# Shaping a minibinder for the small FeS subunit of nicotinate dehydrogenase

A phenylalanine, set in a loop among cysteines and glycines, was the landmark of this site. It lay at one end of a partly hydrophobic surface that ran across to a helix bearing lysine and glutamate side chains. The target was the small FeS subunit of nicotinate dehydrogenase from the Terrabacteria group, and the starting design was a helical minibinder of 89 residues.

Target sequence: MGHADVNIKINGENRKFTCEAHISLLRLLRDNYYYDVKCGCEKGDCGTCTVFLDGKAVKSCVTLAAACDGHEVWTIKGLGGSDALAEKLQKAFVECGAVQCGFCTPGMIVAGLEYLKKGGRADRNAIRKAISGNLCRCTGYVKIVDAIFKTAREVESEVSE

Starting binder: SDFVDKYPNDPEGFEAEMRKGEEYIFKQLKRYLKEPPSEKERKDLIKFVEEAMNDDAEYARRQGDKDMEDASLAMRQVLINMINILARQ

In silico complex, binder last:
């Protein structure tokens, strides 16, 4: 009987699950219809599964679901209305044409948002480092970096006011 | 769906039609950057996105391509988020 009861606040809503004790957070989320979290390599290499756990970007495929008991998870679905910075970044993805397929985009938005929430500056090399754990297959890194850079620049100009 | 049934052994034809749908979606998103959509426009584009991405996922599933199926479902949510964000600006 390798089952655990897990209570997780997902996208602002408290959820209770009974699951196998050893499953990943990725498996828990996908088994419960959070299809906005993409399954990729499941080895921590590609980053497509990246979500927020207590404000920190983590690769859900190498995070135990049971370890998330009592914690808060945000997926890309929840970021569609969660706060102004998340909305600003997603708008910048549209502006820069960084949304071309679903392979890397959810994880890239989460990683970029973490960088910005930590006070990351409009510095392309720093941005590249921040998202280096997420592989891009379809469009090239440039547009994603541009979107995060644009958002950082906007945040910097708002602070100077 | 009937749309997917038109391309049972023609992945290049299916991809060409999906690319047209994606271009249409991005054209609308780009327009909405300048002028927010009406409530009807928002609902219509969300419905179009849902139909297009569900067809893409179904086609991938029929081809045994789970990676692409999952990508299509993730893209659906990303696009819905963006439509709604632009509607609120």

Every structure and outcome here came from prediction, with no affinity measured.

In the starting model, the binder's fourth helix stretched from that phenylalanine, target Phe103, past target Pro106 to target Glu87. Its second helix added contacts around target Val94 and Val99.

## Step 1: I85F and R88K

The replacements I85F and R88K were strongly disfavored by the calculation. Near the end of helix 4, binder Ile85 had rested against target Glu87 and Gln90, while binder Arg88 formed a salt bridge with target Glu87 and a hydrogen bond to the backbone of target Gly80. The variant could not be placed reliably. Lysine keeps the charge but is less able to bridge two partners, and phenylalanine may have been too bulky.

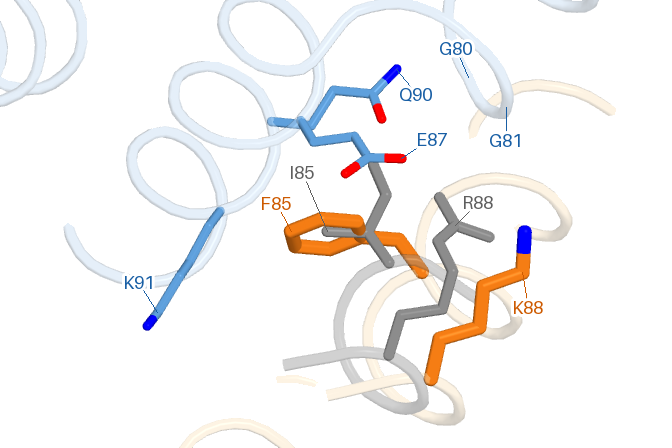
I85F and R88K near target Gly80, Glu87 and Gln90, with old side chains gray, new ones orange and target residues blue. The close-ups each come from a single predicted structure, whose polar contacts are dashed; the description keeps to bonds found in a majority of the models.

## Step 2: F26G, A71S, L73W and M75S

The calculation disfavored F26G, A71S, L73W and M75S. Binder Ser71 and Ser75 made hydrogen bonds to the target backbone at Cys39 and Gly102, respectively, and binder Trp73 kept the leucine's contact with target Tyr35. However, shortening binder Phe26 and Met75 removed most of their packing against target Val99. The new polar bonds may not have repaid the lost hydrophobic burial.

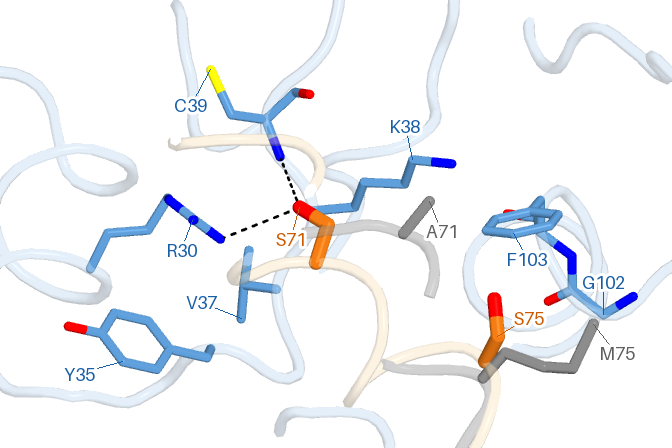
A71S and M75S near target Lys38, Cys39 and Gly102, with the old binder laid onto the new pose.

## Step 3: D67L and A74N

D67L with A74N was heavily disfavored. In helix 4, binder Asp67 had paired with target Lys38 and Arg137, and binder Ala74 had sat against target Asp36. Leucine cannot make those salt bridges, and asparagine needs more room than alanine, but without a dependable pose neither explanation could be checked.

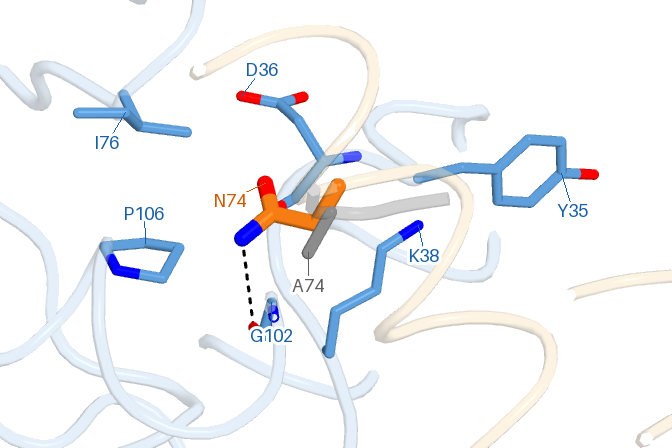
A74N beside target Asp36, Ile76 and Pro106.

## Step 4: L33N and A71L

L33N and A71L were also disfavored by a wide margin. Binder Leu33, in helix 2, had covered target Lys91, Val94 and Glu95, while binder Ala71 nestled among target Lys38, Gly102 and Phe103. No convincing complex emerged. Plausibly, one replacement made a hydrophobic contact polar and the other crowded a close approach.

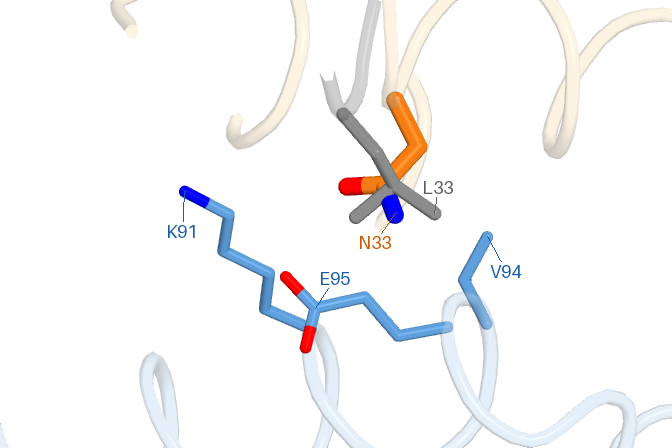
L33N opposite target Lys91, Val94 and Glu95.

## Step 5: L29V, D70Q, I85K and Q89W

The calculation strongly disfavored L29V, D70Q, I85K and Q89W. Binder Leu29 had only grazed target Val94, but binder Asp70 had a salt bridge to target Arg30, and binder Gln89 a hydrogen bond to target Lys91. Lysine also put a charge where binder Ile85 had packed. The variant's position was uncertain, and the four effects could not be separated.

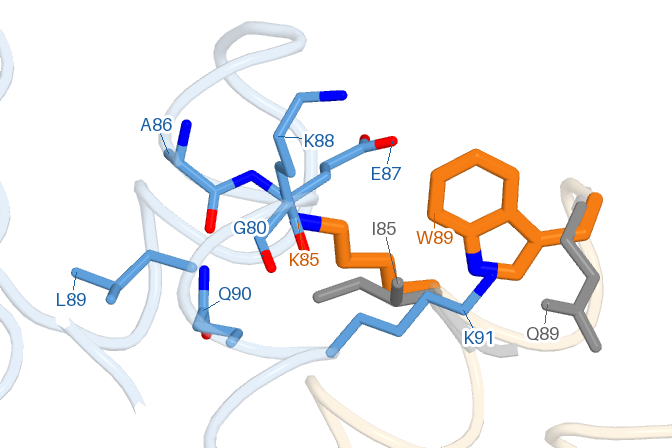
I85K and Q89W laid onto the earlier pose, near target Glu87, Gln90 and Lys91.

## Step 6: E22R, L33A, M82Y and L86R

Together, E22R, L33A, M82Y and L86R were sharply disfavored, leaving no trustworthy pose. Binder Glu22 had lacked a steady partner, whereas binder Leu33 and Met82 both met target Val94. Alanine may have left a gap there, and tyrosine may have fitted less easily than flexible methionine. Replacing binder Leu86 with arginine also risked repelling its neighbour, target Lys91.

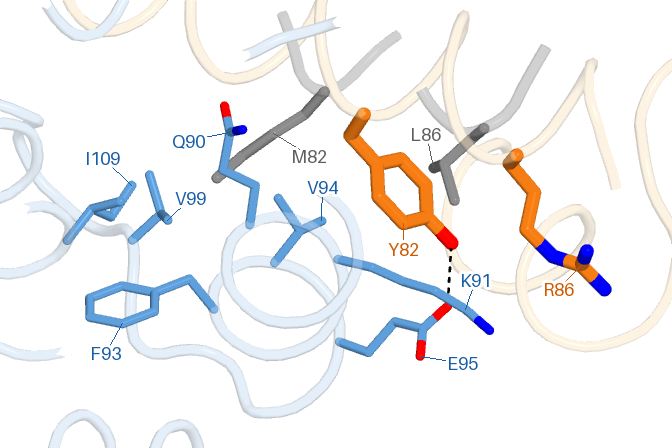
M82Y and L86R near target Gln90, Lys91, Val94 and Val99.

## Step 7: D67V and I85Y

D67V and I85Y were strongly disfavored against the starting design, still the running best. Binder Asp67 again lost its charge, and binder Ile85 again gave way to a ring beside target Glu87 and Gln90. The model did not settle on a placement, so either could have been responsible.

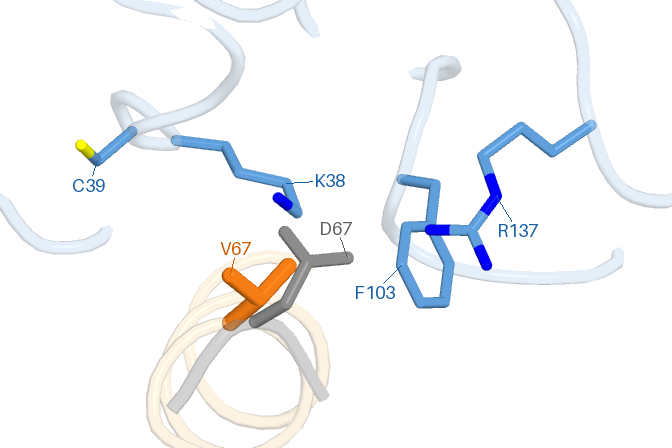
D67V laid onto the earlier pose, near target Lys38, Phe103 and Arg137.

## Step 8: D56R and D70M

The calculation favored D56R and D70M, and both were carried forward as the new running best. Binder position 56, in helix 3, had no steady target contact before or after. Binder Met70 had none either, giving up the aspartate's salt bridge to target Arg30.

Elsewhere, binder Asp67 lost both its salt bridges, while binder Phe26, Ala74 and Met75 gained packing against target Gly97, Pro106 and Thr105, respectively. This suggested a shift that traded charge pairs for closer packing, though neither replacement could be credited alone. The Asp67 bridges were evidently dispensable in this arrangement.

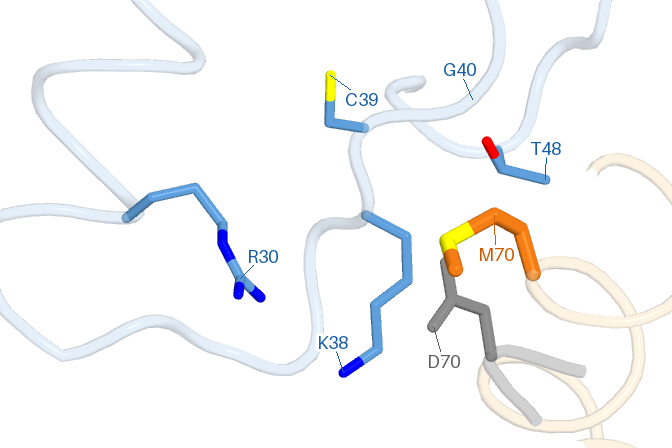
D70M with target Arg30, Lys38 and Gly40.

## Step 9: L33Y, L73V, A74L and R88E

Against the new running best, L33Y, L73V, A74L and R88E were heavily disfavored. Binder Tyr33 gained a hydrogen bond to target Glu95 but lost the leucine's contact with target Val94. Binder Val73 merely brushed target Gly47, and binder Leu74 reached beyond target Pro106 to Thr50, Phe52 and Ile76. Binder Glu88 kept neither of the arginine's interactions. The losses at positions 33 and 88 may have outweighed the added packing, or that packing may itself have been crowding.

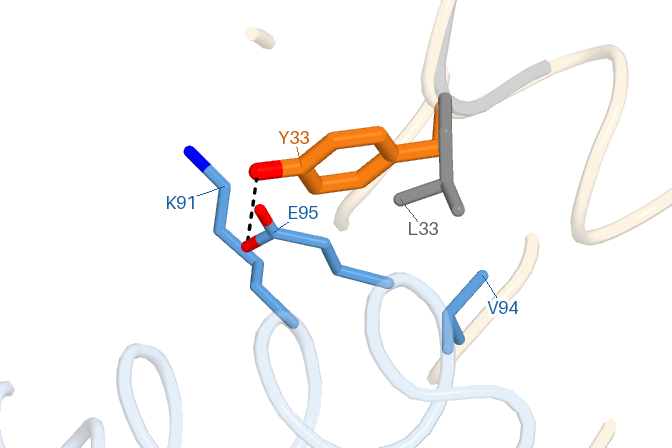
L33Y near target Lys91, Val94 and Glu95, with the old binder laid onto the new pose.

## Step 10: R56K, M68W, A74F and R88E

R56K, M68W, A74F and R88E were likewise strongly disfavored. Binder Lys56 had no steady partner, binder Trp68 stayed on target Phe103, and binder Phe74 added a contact with target Ile76. The most visible liability was binder Glu88, which put a negative charge beside target Glu87 where a salt bridge had been. The larger rings may also have contributed.

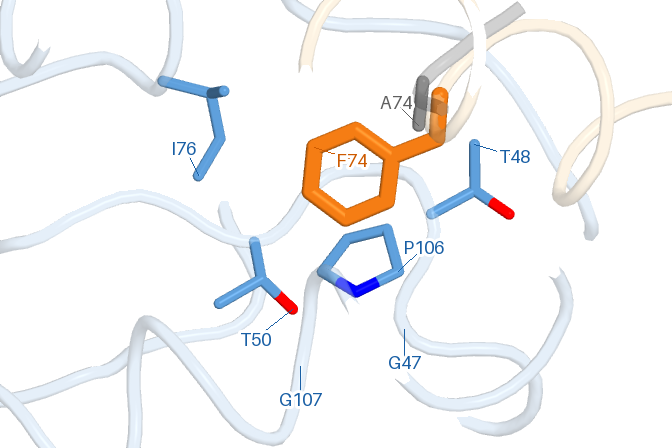
A74F near target Thr50, Ile76 and Pro106.

## Step 11: E22R and A71M

E22R with A71M was disfavored by the calculation. Binder Arg22 only skimmed the target from Gln100 to Gly102. Where binder Ala71 had rested on target Phe103, methionine reached target Thr105, Leu135 and Arg137 instead, and binder Met75 lost contact with target Pro106. The longer side chain may have disturbed the seating of helix 4.

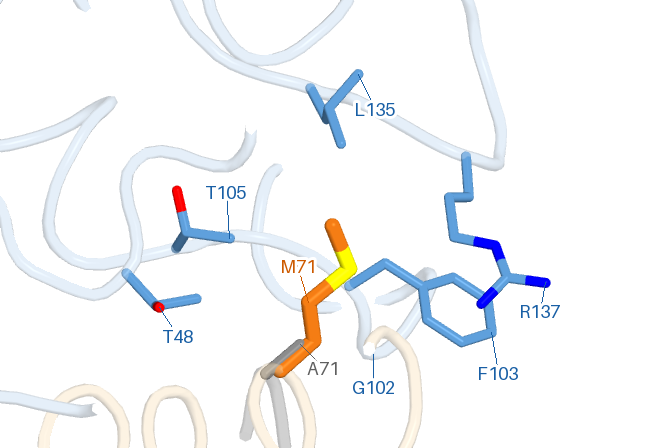
A71M among target Phe103, Thr105, Leu135 and Arg137.

## Step 12: L29M, A71E, Q77K and R88E

The calculation disfavored L29M, A71E, Q77K and R88E by a large margin and gave no reliable complex. Binder Leu29, Ala71 and Gln77 had lain against target Val94, Phe103 and Ile76, respectively. Introducing charges at two of those contacts could have been costly, as could reversing the charge facing target Glu87.

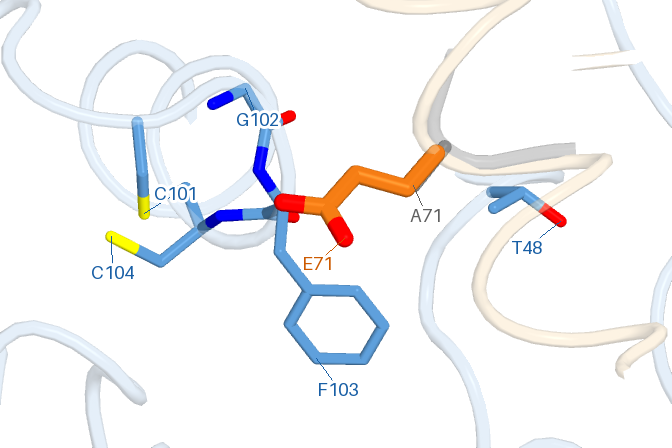
A71E laid onto the earlier pose, near target Gly102 and Phe103.

## Step 13: L33H, M75Q, Q77R and N81D

L33H, M75Q, Q77R and N81D were strongly disfavored. The first two made packing positions more polar: binder Leu33 at target Val94, and binder Met75 at target Gly102, Thr105 and Pro106. The others added charges where binder Gln77 had touched target Ile76 and binder Asn81 had hydrogen-bonded to target Gln90. Burying such groups costs hydration, a possible explanation, but the pose was too uncertain to read.

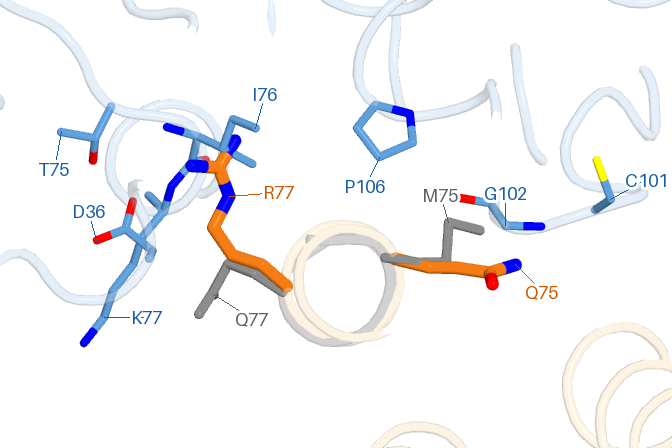
M75Q and Q77R laid onto the earlier pose, near target Ile76, Lys77, Gly102 and Pro106.

## Step 14: E22R and F26H

The calculation was essentially indifferent to E22R and F26H, and neither was kept. Binder His26 preserved the phenylalanine's contact with target Val99 and exchanged target Gly97 for Gln100, which binder Arg22 scarcely reached. Binder Val78 lost its contact with target Ile109. A smaller, more polar ring appeared tolerable at position 26.

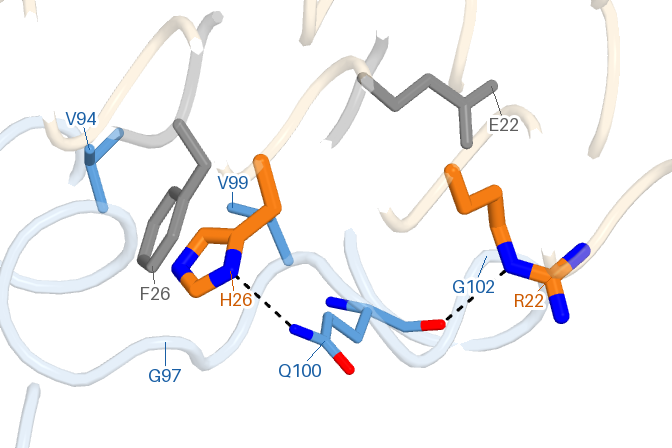
F26H and E22R near target Gly97, Val99 and Gln100.

## Step 15: F3I, K6E, R19Q and F26H

F3I, K6E, R19Q and F26H were favored, and all four entered the running best. Binder His26 again lay against target Val99 and Gln100. Binder positions 3 and 6, in helix 1, and 19, in helix 2, made no steady target contact before or after. Meanwhile, binder Arg56 came to rest on target Phe103, and binder Met70 on target Gly40.

Since F26H had brought no gain alongside E22R, the remote replacements may have helped by adjusting the binder's fold or charge. The contacts did not establish how.

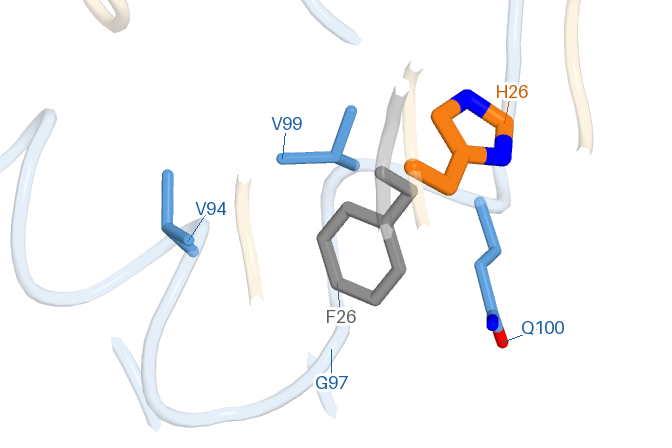
F26H beside target Val94, Val99 and Gln100.

## Step 16: A71S and A74L

The calculation disfavored A71S with A74L. Binder Ser71 stayed on target Phe103, and binder Leu74 kept target Pro106 while adding target Thr50 and Ile76. However, binder Met70 and Leu73 lost their contacts with target Gly40 and Lys38. Extra bulk may have eased this part of helix 4 away from the target loop.

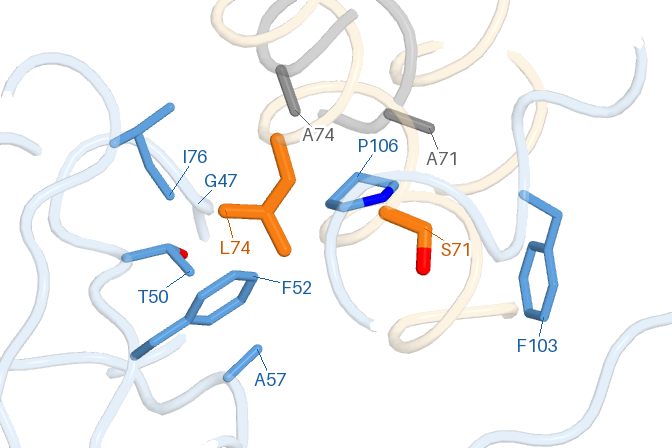
A74L and A71S near target Thr50, Ile76, Phe103 and Pro106.

## What the predictions favored

The best design came from step 15. It carried F3I, K6E, R19Q, F26H, D56R and D70M, was strongly favored over the start, and had a confidently predicted interface.

Final binder: SDIVDEYPNDPEGFEAEMQKGEEYIHKQLKRYLKEPPSEKERKDLIKFVEEAMNDRAEYARRQGDKDMEMASLAMRQVLINMINILARQ

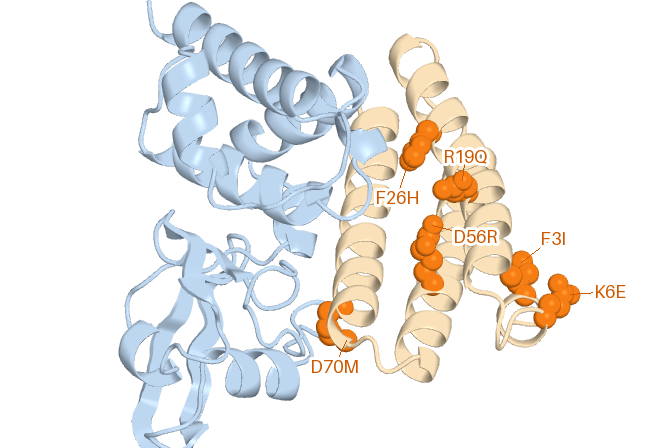
The whole final complex, with the target pale blue, the binder pale orange and side chains that differ from the start as orange spheres.

Every step combined replacements, so preferences at single positions remained inferences. The predictions favored a closely seated helix 4, with alanine at binder positions 71 and 74 against target Phe103 and Pro106. Hydrophobic binder side chains surrounded them: Met68 and Met75 at target Phe103, Val78 at target Pro106 and Ile109, and Met82 at target Val94 and Val99. From the other helices, the binder supplied Leu33 to target Val94, a ring at position 26 to target Val99, and Arg56 to target Phe103.

Toward the binder's C terminus, the favored design kept aliphatic Ile85 among specific polar contacts. Binder Asn81 hydrogen-bonded to target Gln90 and the Ile76 backbone, and binder Gln89 to target Lys91. Binder Arg88 linked target Glu87 with the backbone of target Gly80 and Gly81.

The calculation consistently disfavored variants that enlarged binder Ala71 or Ala74, made Met75 polar, or replaced Leu33, Ile85 or Arg88, even when new contacts appeared. The salt bridges to target Arg30, Lys38 and Arg137 could be given up. Overall, the predictions favored small side chains where the helix came closest, hydrophobic packing around them, and an arginine facing target Glu87.